# Tuning a minibinder against an acylhydrolase

Let's begin with a methionine, the very first residue of our target, an acylhydrolase from organismal metagenomes. It heads a β-strand that lies beside a helix. Our 68-residue minibinder starts out pairing its fourth strand with that strand and resting its first helix against that helix.

Here is the target: MVILAGINDIAQNQGPISLENTFGNIVSMCELAEHNGIRVVLCSVLPCDRFSWRPEIAPAEKVRALNALLREYAARQGIVYVDYHSAFDNGQGGLDAHFSEDGCHPTLYGYTLMEPMVVKGINKALRTRKERYTTPTPAL

And here is the starting binder: SDREALLAMADFLAAAWRKLRPDADISFDRRGDIATIRVRRPGERTVHYPLSYLGNGVFLVDAYASPN

Backbone model:
């Protein structure tokens, strides 16, 4: 399971939520997957310094703080971590126009660059647990 | 099918999440081919986690996906 989440919580798209509860929900998904033999690839939240639809929120610091929690959690649990934030940061906690039109959502070009990073993460996650082949994937 | 695998994973995660967090209200929303897991804790707004299936047994929770 690849997890790339937290940006909508920081944007408050469904209303306010604490950073701690945002992190707690992501941890819950990781624990659910790992307890059931599903491999996890945890991704950092992309750099974001604005929301075009909610300009009153300044997200860059919250994104950095959430990613610090995610990185430390992944390191402590031995979860594969894909650091998109470091890869795409424009030096100011934001995305260049080539990677996002609204400062948040990746372009097709952005996703094309993101793909090889997550493929490496998936392969690493599968290799790390090669002694376990009976993962309960809910494939039909 | 990829759709059947997606819906089965969404049901599984919702059920497992209810066990882990019995104080939370967990459901999922099926809007066409999108399975979104909804998490509501007491006194908080519902949070949405869109689930996609990439094939080959790979599932993605992508908050940047167009959920609607």
């Amino acid at each position: 399971m690849v997890i790339l989440a937290g940006i909508n919580d920081i944007a408050q798209n469904q209303g306010p939520i604490s950073l701690e509860n945002t992190f707690g929900n992501i941890v819950s998904m990781c624990e659910l997957a790992e307890h059931n033999g599903i491999r996890v690839v945890l991704c950092s939240v992309l750099p974001c310094d604005r929301f075009s639809w909610r300009p009153e929120i300044a997200p860059a610091e919250k994104v950095r703080a959430l990613n610090a929690l995610l990185r430390e959690y992944a390191a402590r649990q031995g979860i594969v971590y894909v650091d998109y934030h470091s890869a795409f940061d424009n030096g100011q906690g934001g995305l260049d126009a080539h990677f996002s039109e609204d400062g948040c959502h990746p372009t097709l070009y952005g996703y094309t660059l993101m793909e090889p990073m997550v493929v490496k993460g998936i392969n690493k996650a599968l290799r790390t647990r090669k002694e376990r082949y009976t993962t309960p994937t809910p494939a039909l | 099918s990829d759709r059947e695998a997606l819906l089965a994973m969404a049901d599984f995660l919702a059920a497992a999440w209810r066990k882990l967090r019995p104080d939370a209200d967990i459901s999922f929303d099926r809007r066409g081919d999108i399975a979104t897991i909804r998490v509501r804790r007491p006194g908080e707004r519902t949070v949405h986690y869109p689930l996609s299936y990439l094939g080959n047994g790979v599932f993605l929770v992508d908050a940047y996906a167009s959920p609607n």

Believable as they may look, all these structures and binding effects are computed, not measured. Each mutant makes its swaps in the incumbent, the best binder so far. Try calling each result as we go.

## Mutant 1: F12L/Y64F

Binder Phe12, in the first helix, touches target Asn36. Binder Tyr64, in the fifth strand, nestles among target Leu4, Ile7, Leu46, Cys104, His105 and Pro106, hydrogen-bonding to the Leu46 backbone. Under F12L/Y64F, the interface is predicted to become neither stronger nor weaker, so the incumbent stays.

The binder shifts and Leu12 finds no lasting partner. Phe64 gives up the bond to Leu46 but reaches target Tyr111 and Met114, so gains may offset losses.

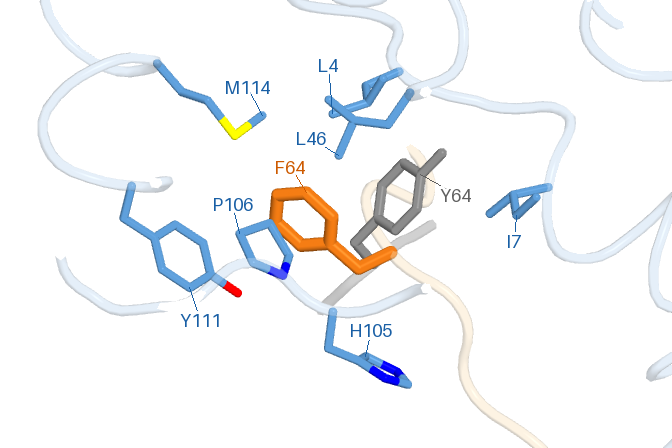
Y64F, old side chain in gray and new in orange, with target residues including Leu4, Leu46 and Tyr111 in blue. Each close-up shows one of several predicted models, with close polar atoms joined by dashes; the text counts only contacts that most of the models share.

## Mutant 2: H48S/D62I

Binder His48, in the third strand, grazes target Gln14, while Asp62, in a binder loop, hydrogen-bonds to target Tyr111. Introduced into this binder, H48S/D62I is a predicted setback for binding.

The mutant cannot be placed reliably on the target. Isoleucine's side chain cannot make aspartate's hydrogen bond, which may matter, but either swap could be responsible.

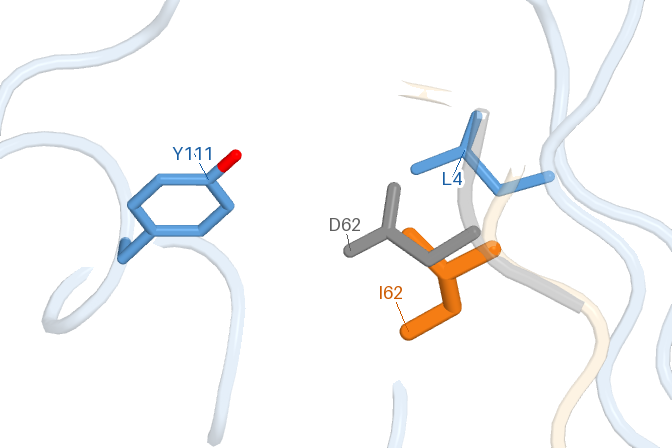
D62I beside target Leu4 and Tyr111.

## Mutant 3: W17A/Y64R

Now we replace two aromatics. Trp17, in the binder's helix, lies across target Asn25, Ser28, Met29 and Leu32, and binder Tyr64 occupies the pocket around target Leu46. The predicted affinity conferred by W17A/Y64R exceeds the incumbent's, and we carry both swaps forward.

Ala17 touches only target Leu32, and Arg64 leaves the pocket, its backbone bonding to target Asn8. The binder shifts, bringing its Phe12 and Leu13 onto target Ile38. Perhaps shedding bulk lets it settle better, though we can't credit either swap alone.

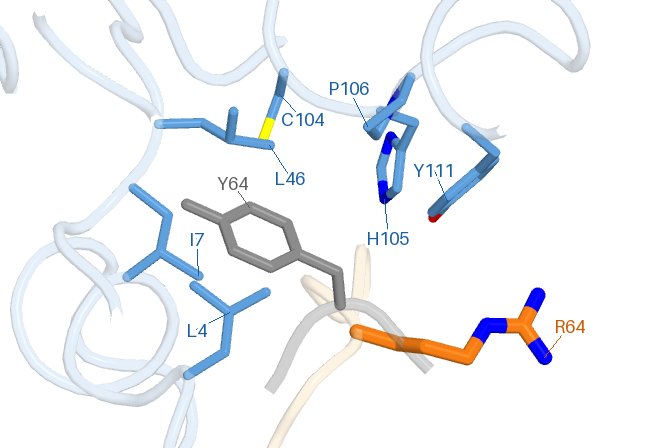
Y64R with target residues including Leu4, Ile7, Leu46 and Pro106.

## Mutant 4: Y49Q/V58S

Binder Tyr49, in the third strand, now contacts target Ala5 and Met29 and hydrogen-bonds to Asp9 and Asn25. Binder Val58, in the fourth strand, leans on target Ile122. Following Y49Q/V58S, the modelled complex is far less stable.

No dependable arrangement emerges for us to inspect. Both swaps remove nonpolar surface from the binder's sheet, which is a plausible cause.

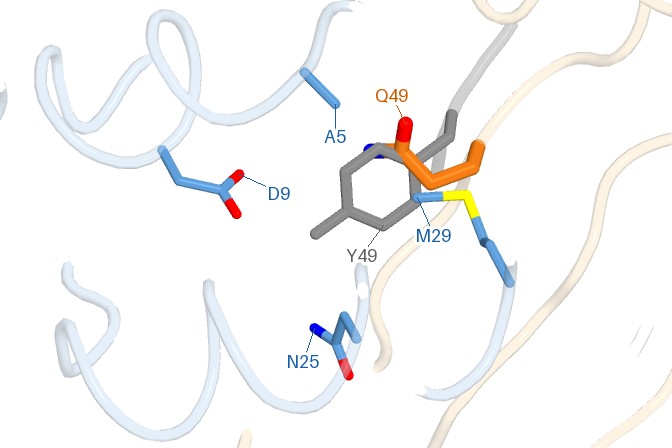
Y49Q with target Ala5, Asp9, Asn25 and Met29.

## Mutant 5: E44S/V61Y

Glu44, in a binder loop, touches target Asn21. Binder Val61 pairs its backbone with target Val2 and Leu4, tucking its side chain against Met1, Ile3 and Met29. Binding with E44S/V61Y is expected to worsen sharply.

Again the binder's placement is uncertain. A tyrosine may be too bulky to fit while the strands stay paired, although E44S could contribute.

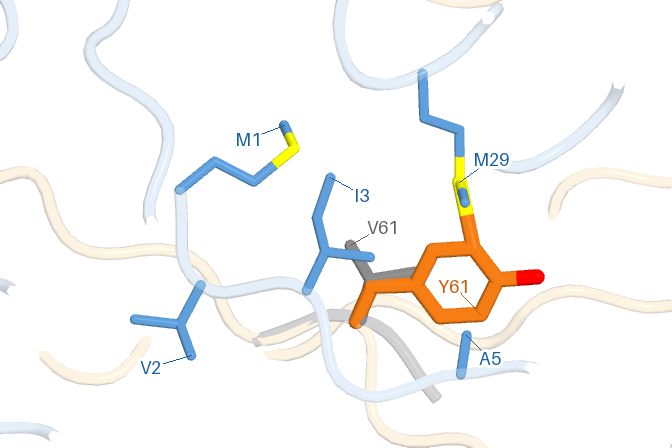
V61Y among target Met1, Val2, Ile3, Ala5 and Met29.

## Mutant 6: L20K

Leu20 sits at the end of the binder's helix, against target Leu32. The prediction for L20K on this target: probable improvement. It becomes the incumbent.

Lys20 holds no lasting contact, while binder Ala16 picks up target Asn36. The contacts don't really explain the gain, but a charged side chain may suit this rim of the interface better than a greasy one.

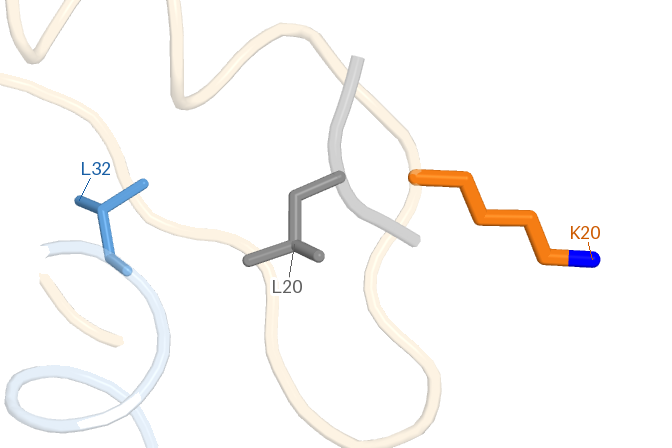
L20K next to target Leu32.

## Mutant 7: D11E/F12T

Staying in the binder's helix, Asp11 has no regular partner, and Phe12 covers target Asn36 and Ile38. Under D11E/F12T, the interface is predicted to become much weaker.

Neither new residue engages the target. Binder Leu13 and Ala16 lose target Ile38 and Asn36 respectively, although binder Lys20 gains a salt bridge to target Glu31. Looser helix packing is a possible cause, but this pair can't tell us which swap matters.

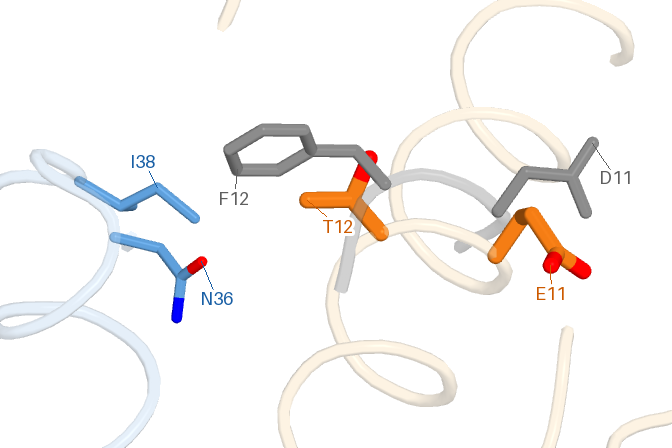
D11E/F12T with target Asn36 and Ile38.

## Mutant 8: Y49K

Here binder Tyr49 changes alone. Recall that it touches target Ala5 and Met29 and hydrogen-bonds to Asp9 and Asn25. Introduced into the incumbent, Y49K is a large setback for predicted binding.

Lys49 forms a salt bridge with target Asp9 and still reaches Met29, but loses Ala5 and Asn25. Apparently a charge pair on a flexible chain cannot replace a broad, rigid ring tipped with a hydroxyl. That also fits the glutamine in mutant 4.

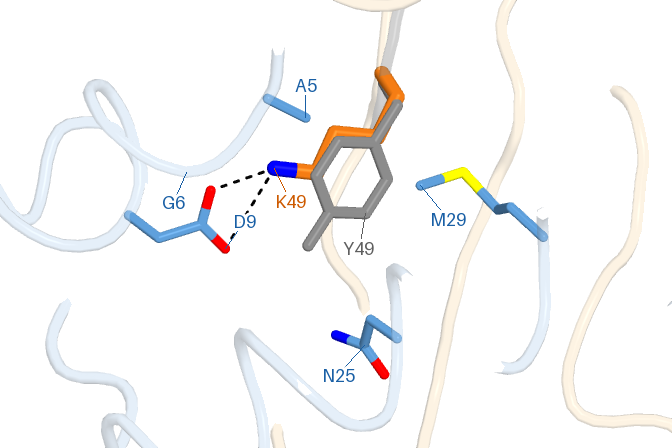
Y49K with target Ala5, Gly6, Asp9, Asn25 and Met29.

## Mutant 9: R21Y/R64Y

Arg21, just past the binder's helix, brushes target Leu32. Binder Arg64 bonds through its backbone to target Asn8, and its swap restores the original tyrosine. The computed affinity with R21Y/R64Y exceeds the incumbent's, so we keep both.

Tyr21 only skims target Ser28, and Tyr64 lands on target Gln14, away from its old pocket. The binder shifts again: its Leu13 meets target Met1, its Ala16 meets target Leu32, and its Lys20 forms a salt bridge with target Glu31. The gain may come from this reseating, which we can't assign to one swap.

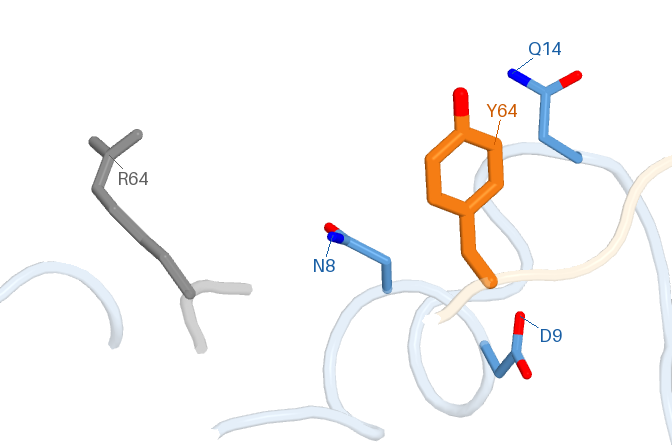
R64Y near target Asn8, Asp9 and Gln14, with the old binder superimposed on the new pose.

## Mutant 10: A16L/V61S

Ala16, in the binder's helix, touches target Leu32, and Val61, in its pairing strand, rests against target Met1. Following A16L/V61S, the complex is predicted to be less stable.

Ser61 preserves the backbone pairing and the Met1 contact. Leu16 moves to target Asn36, which binder Phe12 loses, and binder Leu13 and Ala17 come off target Leu32. Leucine may crowd the helix, serine may suit its nonpolar surroundings poorly, or both.

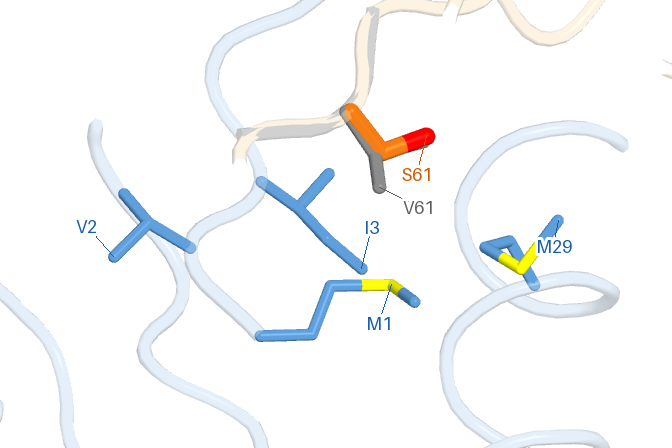
V61S with target Met1, Val2, Ile3 and Met29.

## Mutant 11: M9I/A65H

Met9, in the binder's helix, lies against target Ile38, and Ala65, in its fifth strand, makes a backbone hydrogen bond to target Asp9. Predicted binding with M9I/A65H worsens greatly.

Yet His65 keeps that bond, adds hydrogen bonds to target Asp9 and the Pro16 backbone, and touches Ile17. Ile9 hardly reaches target Ile38. Burying histidine may cost more than its bonds repay, or β-branched isoleucine may sit badly in the helix; the contacts leave this open.

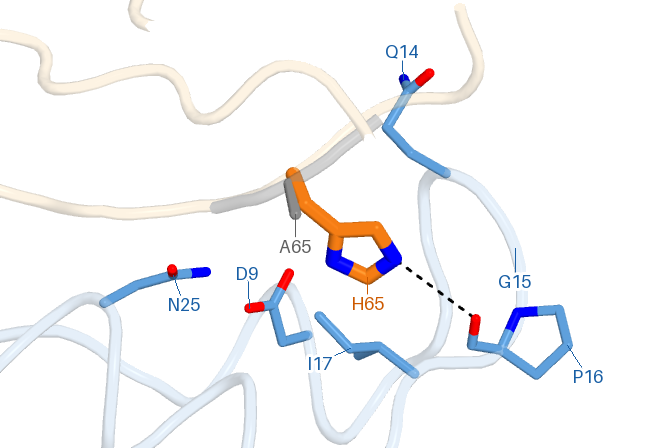
A65H with target residues including Asp9, Pro16 and Ile17.

## Mutant 12: I34V/G43R

Binder Ile34 is in the second strand and Gly43 in a loop, and neither keeps contact with the target. The forecast for I34V/G43R: probable wash. The incumbent stays.

Val34 and Arg43 don't engage the target either, which presumably explains why so little changes.

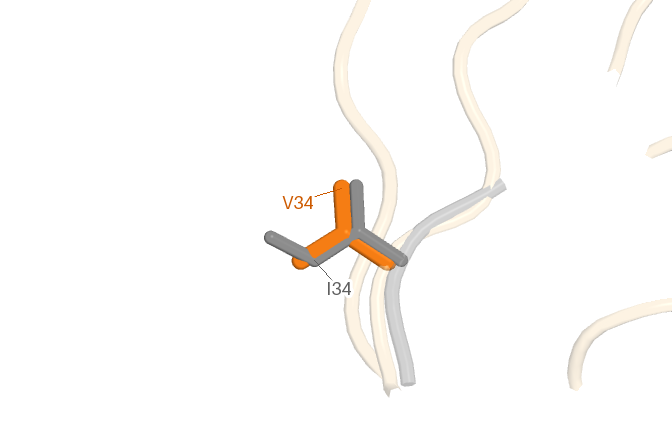
I34V, with no target residue near enough to draw.

## Mutant 13: F12T

Now we see F12T alone, with binder Phe12 still covering target Asn36 and Ile38. Under this swap, the modelled interface becomes neither stronger nor weaker, and we keep phenylalanine.

Thr12 just grazes target Ile38, while binder Leu13 gains target Met29. So the ring seems dispensable here. The drop in mutant 7 may reflect D11E, the combination, or that earlier incumbent's different seating.

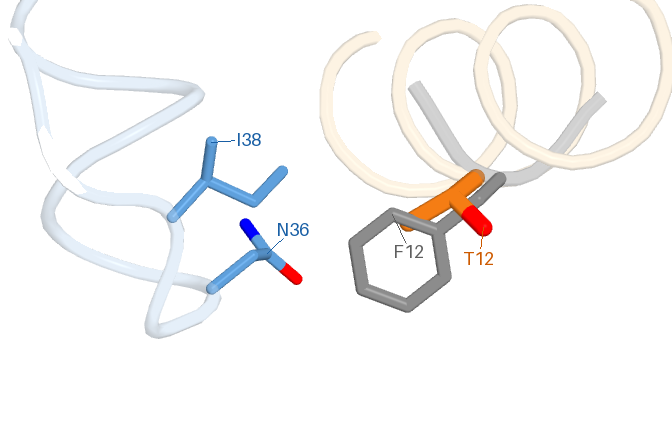
F12T beside target Asn36 and Ile38.

## Mutant 14: K20N/Y21S

At the end of the helix, binder Lys20 pairs with target Glu31 and touches Leu32, while binder Tyr21 skims target Ser28. Introduced together, K20N/Y21S is a major setback for predicted binding.

The binder adopts a different pose, with Asn20 on target Ser28 and Ser21 faintly touching target Asn25. The salt bridge is gone, and two shorter side chains may no longer hold this end in place.

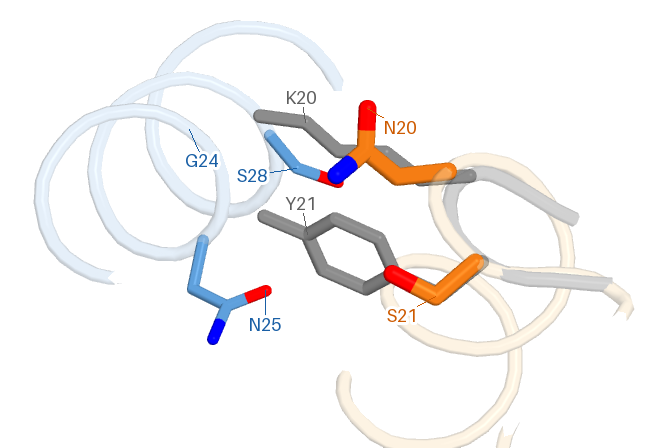
K20N/Y21S near target Gly24, Asn25 and Ser28, with the old binder overlaid on the new pose.

## Mutant 15: M9Y/K20E

Next we reverse the charge of binder Lys20, the partner of target Glu31, and enlarge binder Met9, which touches target Ile38. The expected affinity with M9Y/K20E about equals the incumbent's, so neither swap is kept.

Glu20 stays on target Leu32 and hydrogen-bonds to His35, while Tyr9 spans target Met1 and Ile38. The salt bridge therefore looks replaceable, though the tyrosine could be masking a loss.

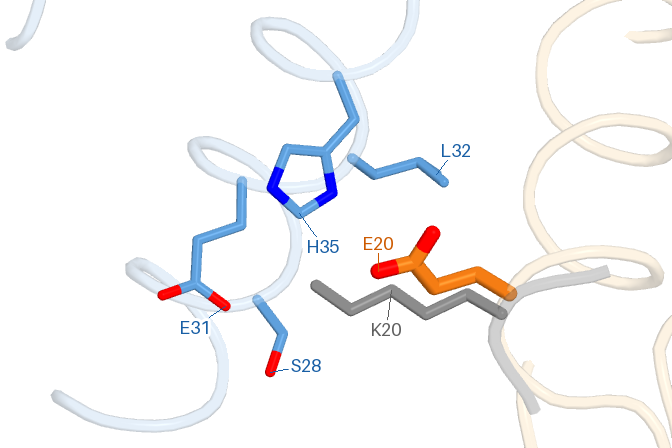
K20E with target Ser28, Glu31, Leu32 and His35.

## Mutant 16: N56R

Asn56 sits in the loop before the binder's pairing strand, without a consistent target partner. Following N56R, the computed complex is about equally stable, and the incumbent stands.

Arg56 brushes target Leu140, and binder Phe12 gains target Pro136. These contacts are probably too peripheral to count for much.

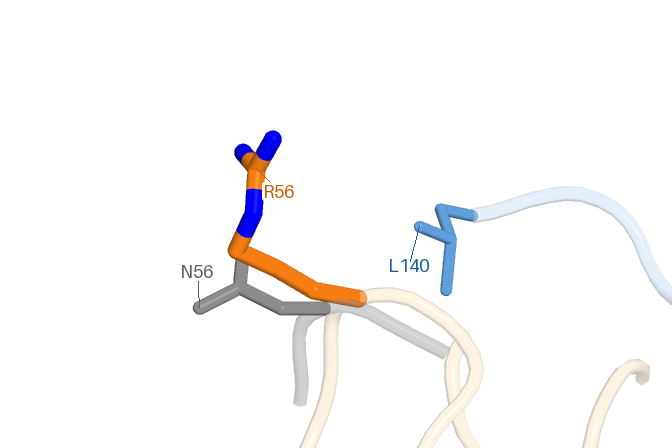
N56R near target Leu140.

## Mutant 17: R45V/A63D

Both positions lie in binder loops. Arg45 hydrogen-bonds to the backbone of target Pro16 and touches Ile17, while Ala63 lightly contacts target Ala5, Gly6, Asp9 and Ile26. Binding with R45V/A63D is predicted to worsen severely.

The binder shifts, and Val45 rests on target Gly15 and Pro16 without the hydrogen bond. Asp63 bonds to target Leu4, Gly6 and Asn8, but brings its negative charge close to Asp9. Repulsion may outweigh those new bonds, and losing arginine could add to the cost.

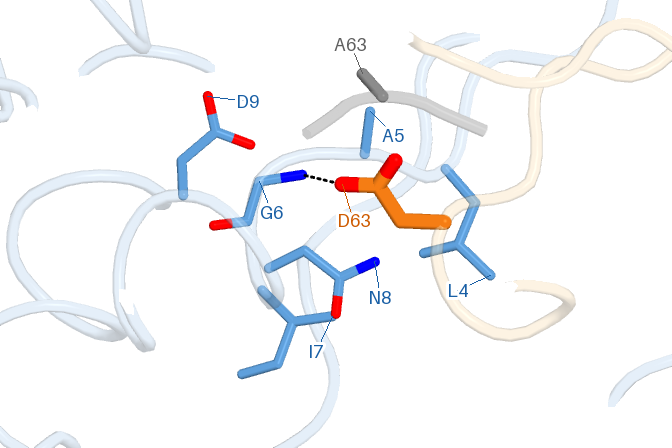
A63D beside target Leu4 through Asp9, with the old binder superimposed on the new pose.

## Mutant 18: F12L/L60I

Binder Phe12 contacts target Asn36 and Ile38, and Leu60, in the binder's pairing strand, lies against target Val2. The prediction for F12L/L60I: probable wash, leaving the incumbent in place.

Leu12 retains target Asn36 and Ile60 retains target Val2. Both swaps preserve nonpolar character, and small packing adjustments seem to absorb the changes in shape.

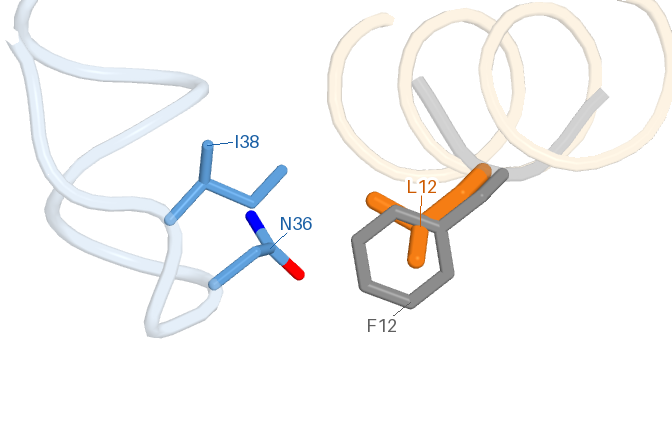
F12L with target Asn36 and Ile38.

## What this target wants

Our best design is mutant 9, predicted to bind far better than the start. It carries W17A/L20K/R21Y, with position 64 back at tyrosine.

Here is its sequence: SDREALLAMADFLAAAARKKYPDADISFDRRGDIATIRVRRPGERTVHYPLSYLGNGVFLVDAYASPN

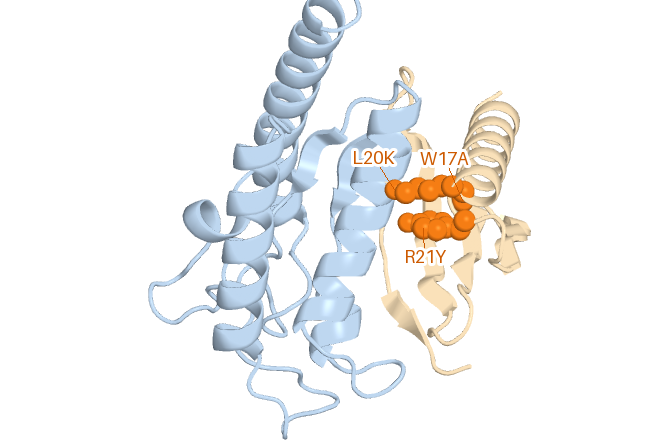
The whole final complex, with the target in pale blue, the binder in pale orange and side chains that differ from the start as orange spheres.

First, the predictions favor a paired strand, with the backbones of binder Phe59 and Val61 bonded to target Val2 and Leu4. They favor nonpolar side chains along it: valine at binder positions 58 and 61, and leucine or isoleucine at 60. Alongside, they favor binder Tyr49 against target Asn25 and Met29, the clearest side-chain preference we have isolated.

Second, they favor a compact, nonpolar helix face over target Met1, Leu32 and Ile38, built from binder Met9, Leu13 and alanines at 16 and 17. Binder position 12 is forgiving in the final design. At 20, lysine is preferred to leucine, and glutamate is tolerated alongside M9Y. The tyrosines at binder positions 21 and 64 are favored as a pair, and binder Arg45 holds the target loop at Pro16.

What should we avoid? The predictions disfavor lysine at binder position 49. With the caution that these swaps come in pairs, they also disfavor bulky or polar replacements for binder Val61, shortening 20 and 21 together, and an acid at 63 beside target Asp9. And don't be persuaded by a new hydrogen bond or salt bridge alone: several mutants gain one and are still predicted to bind much worse.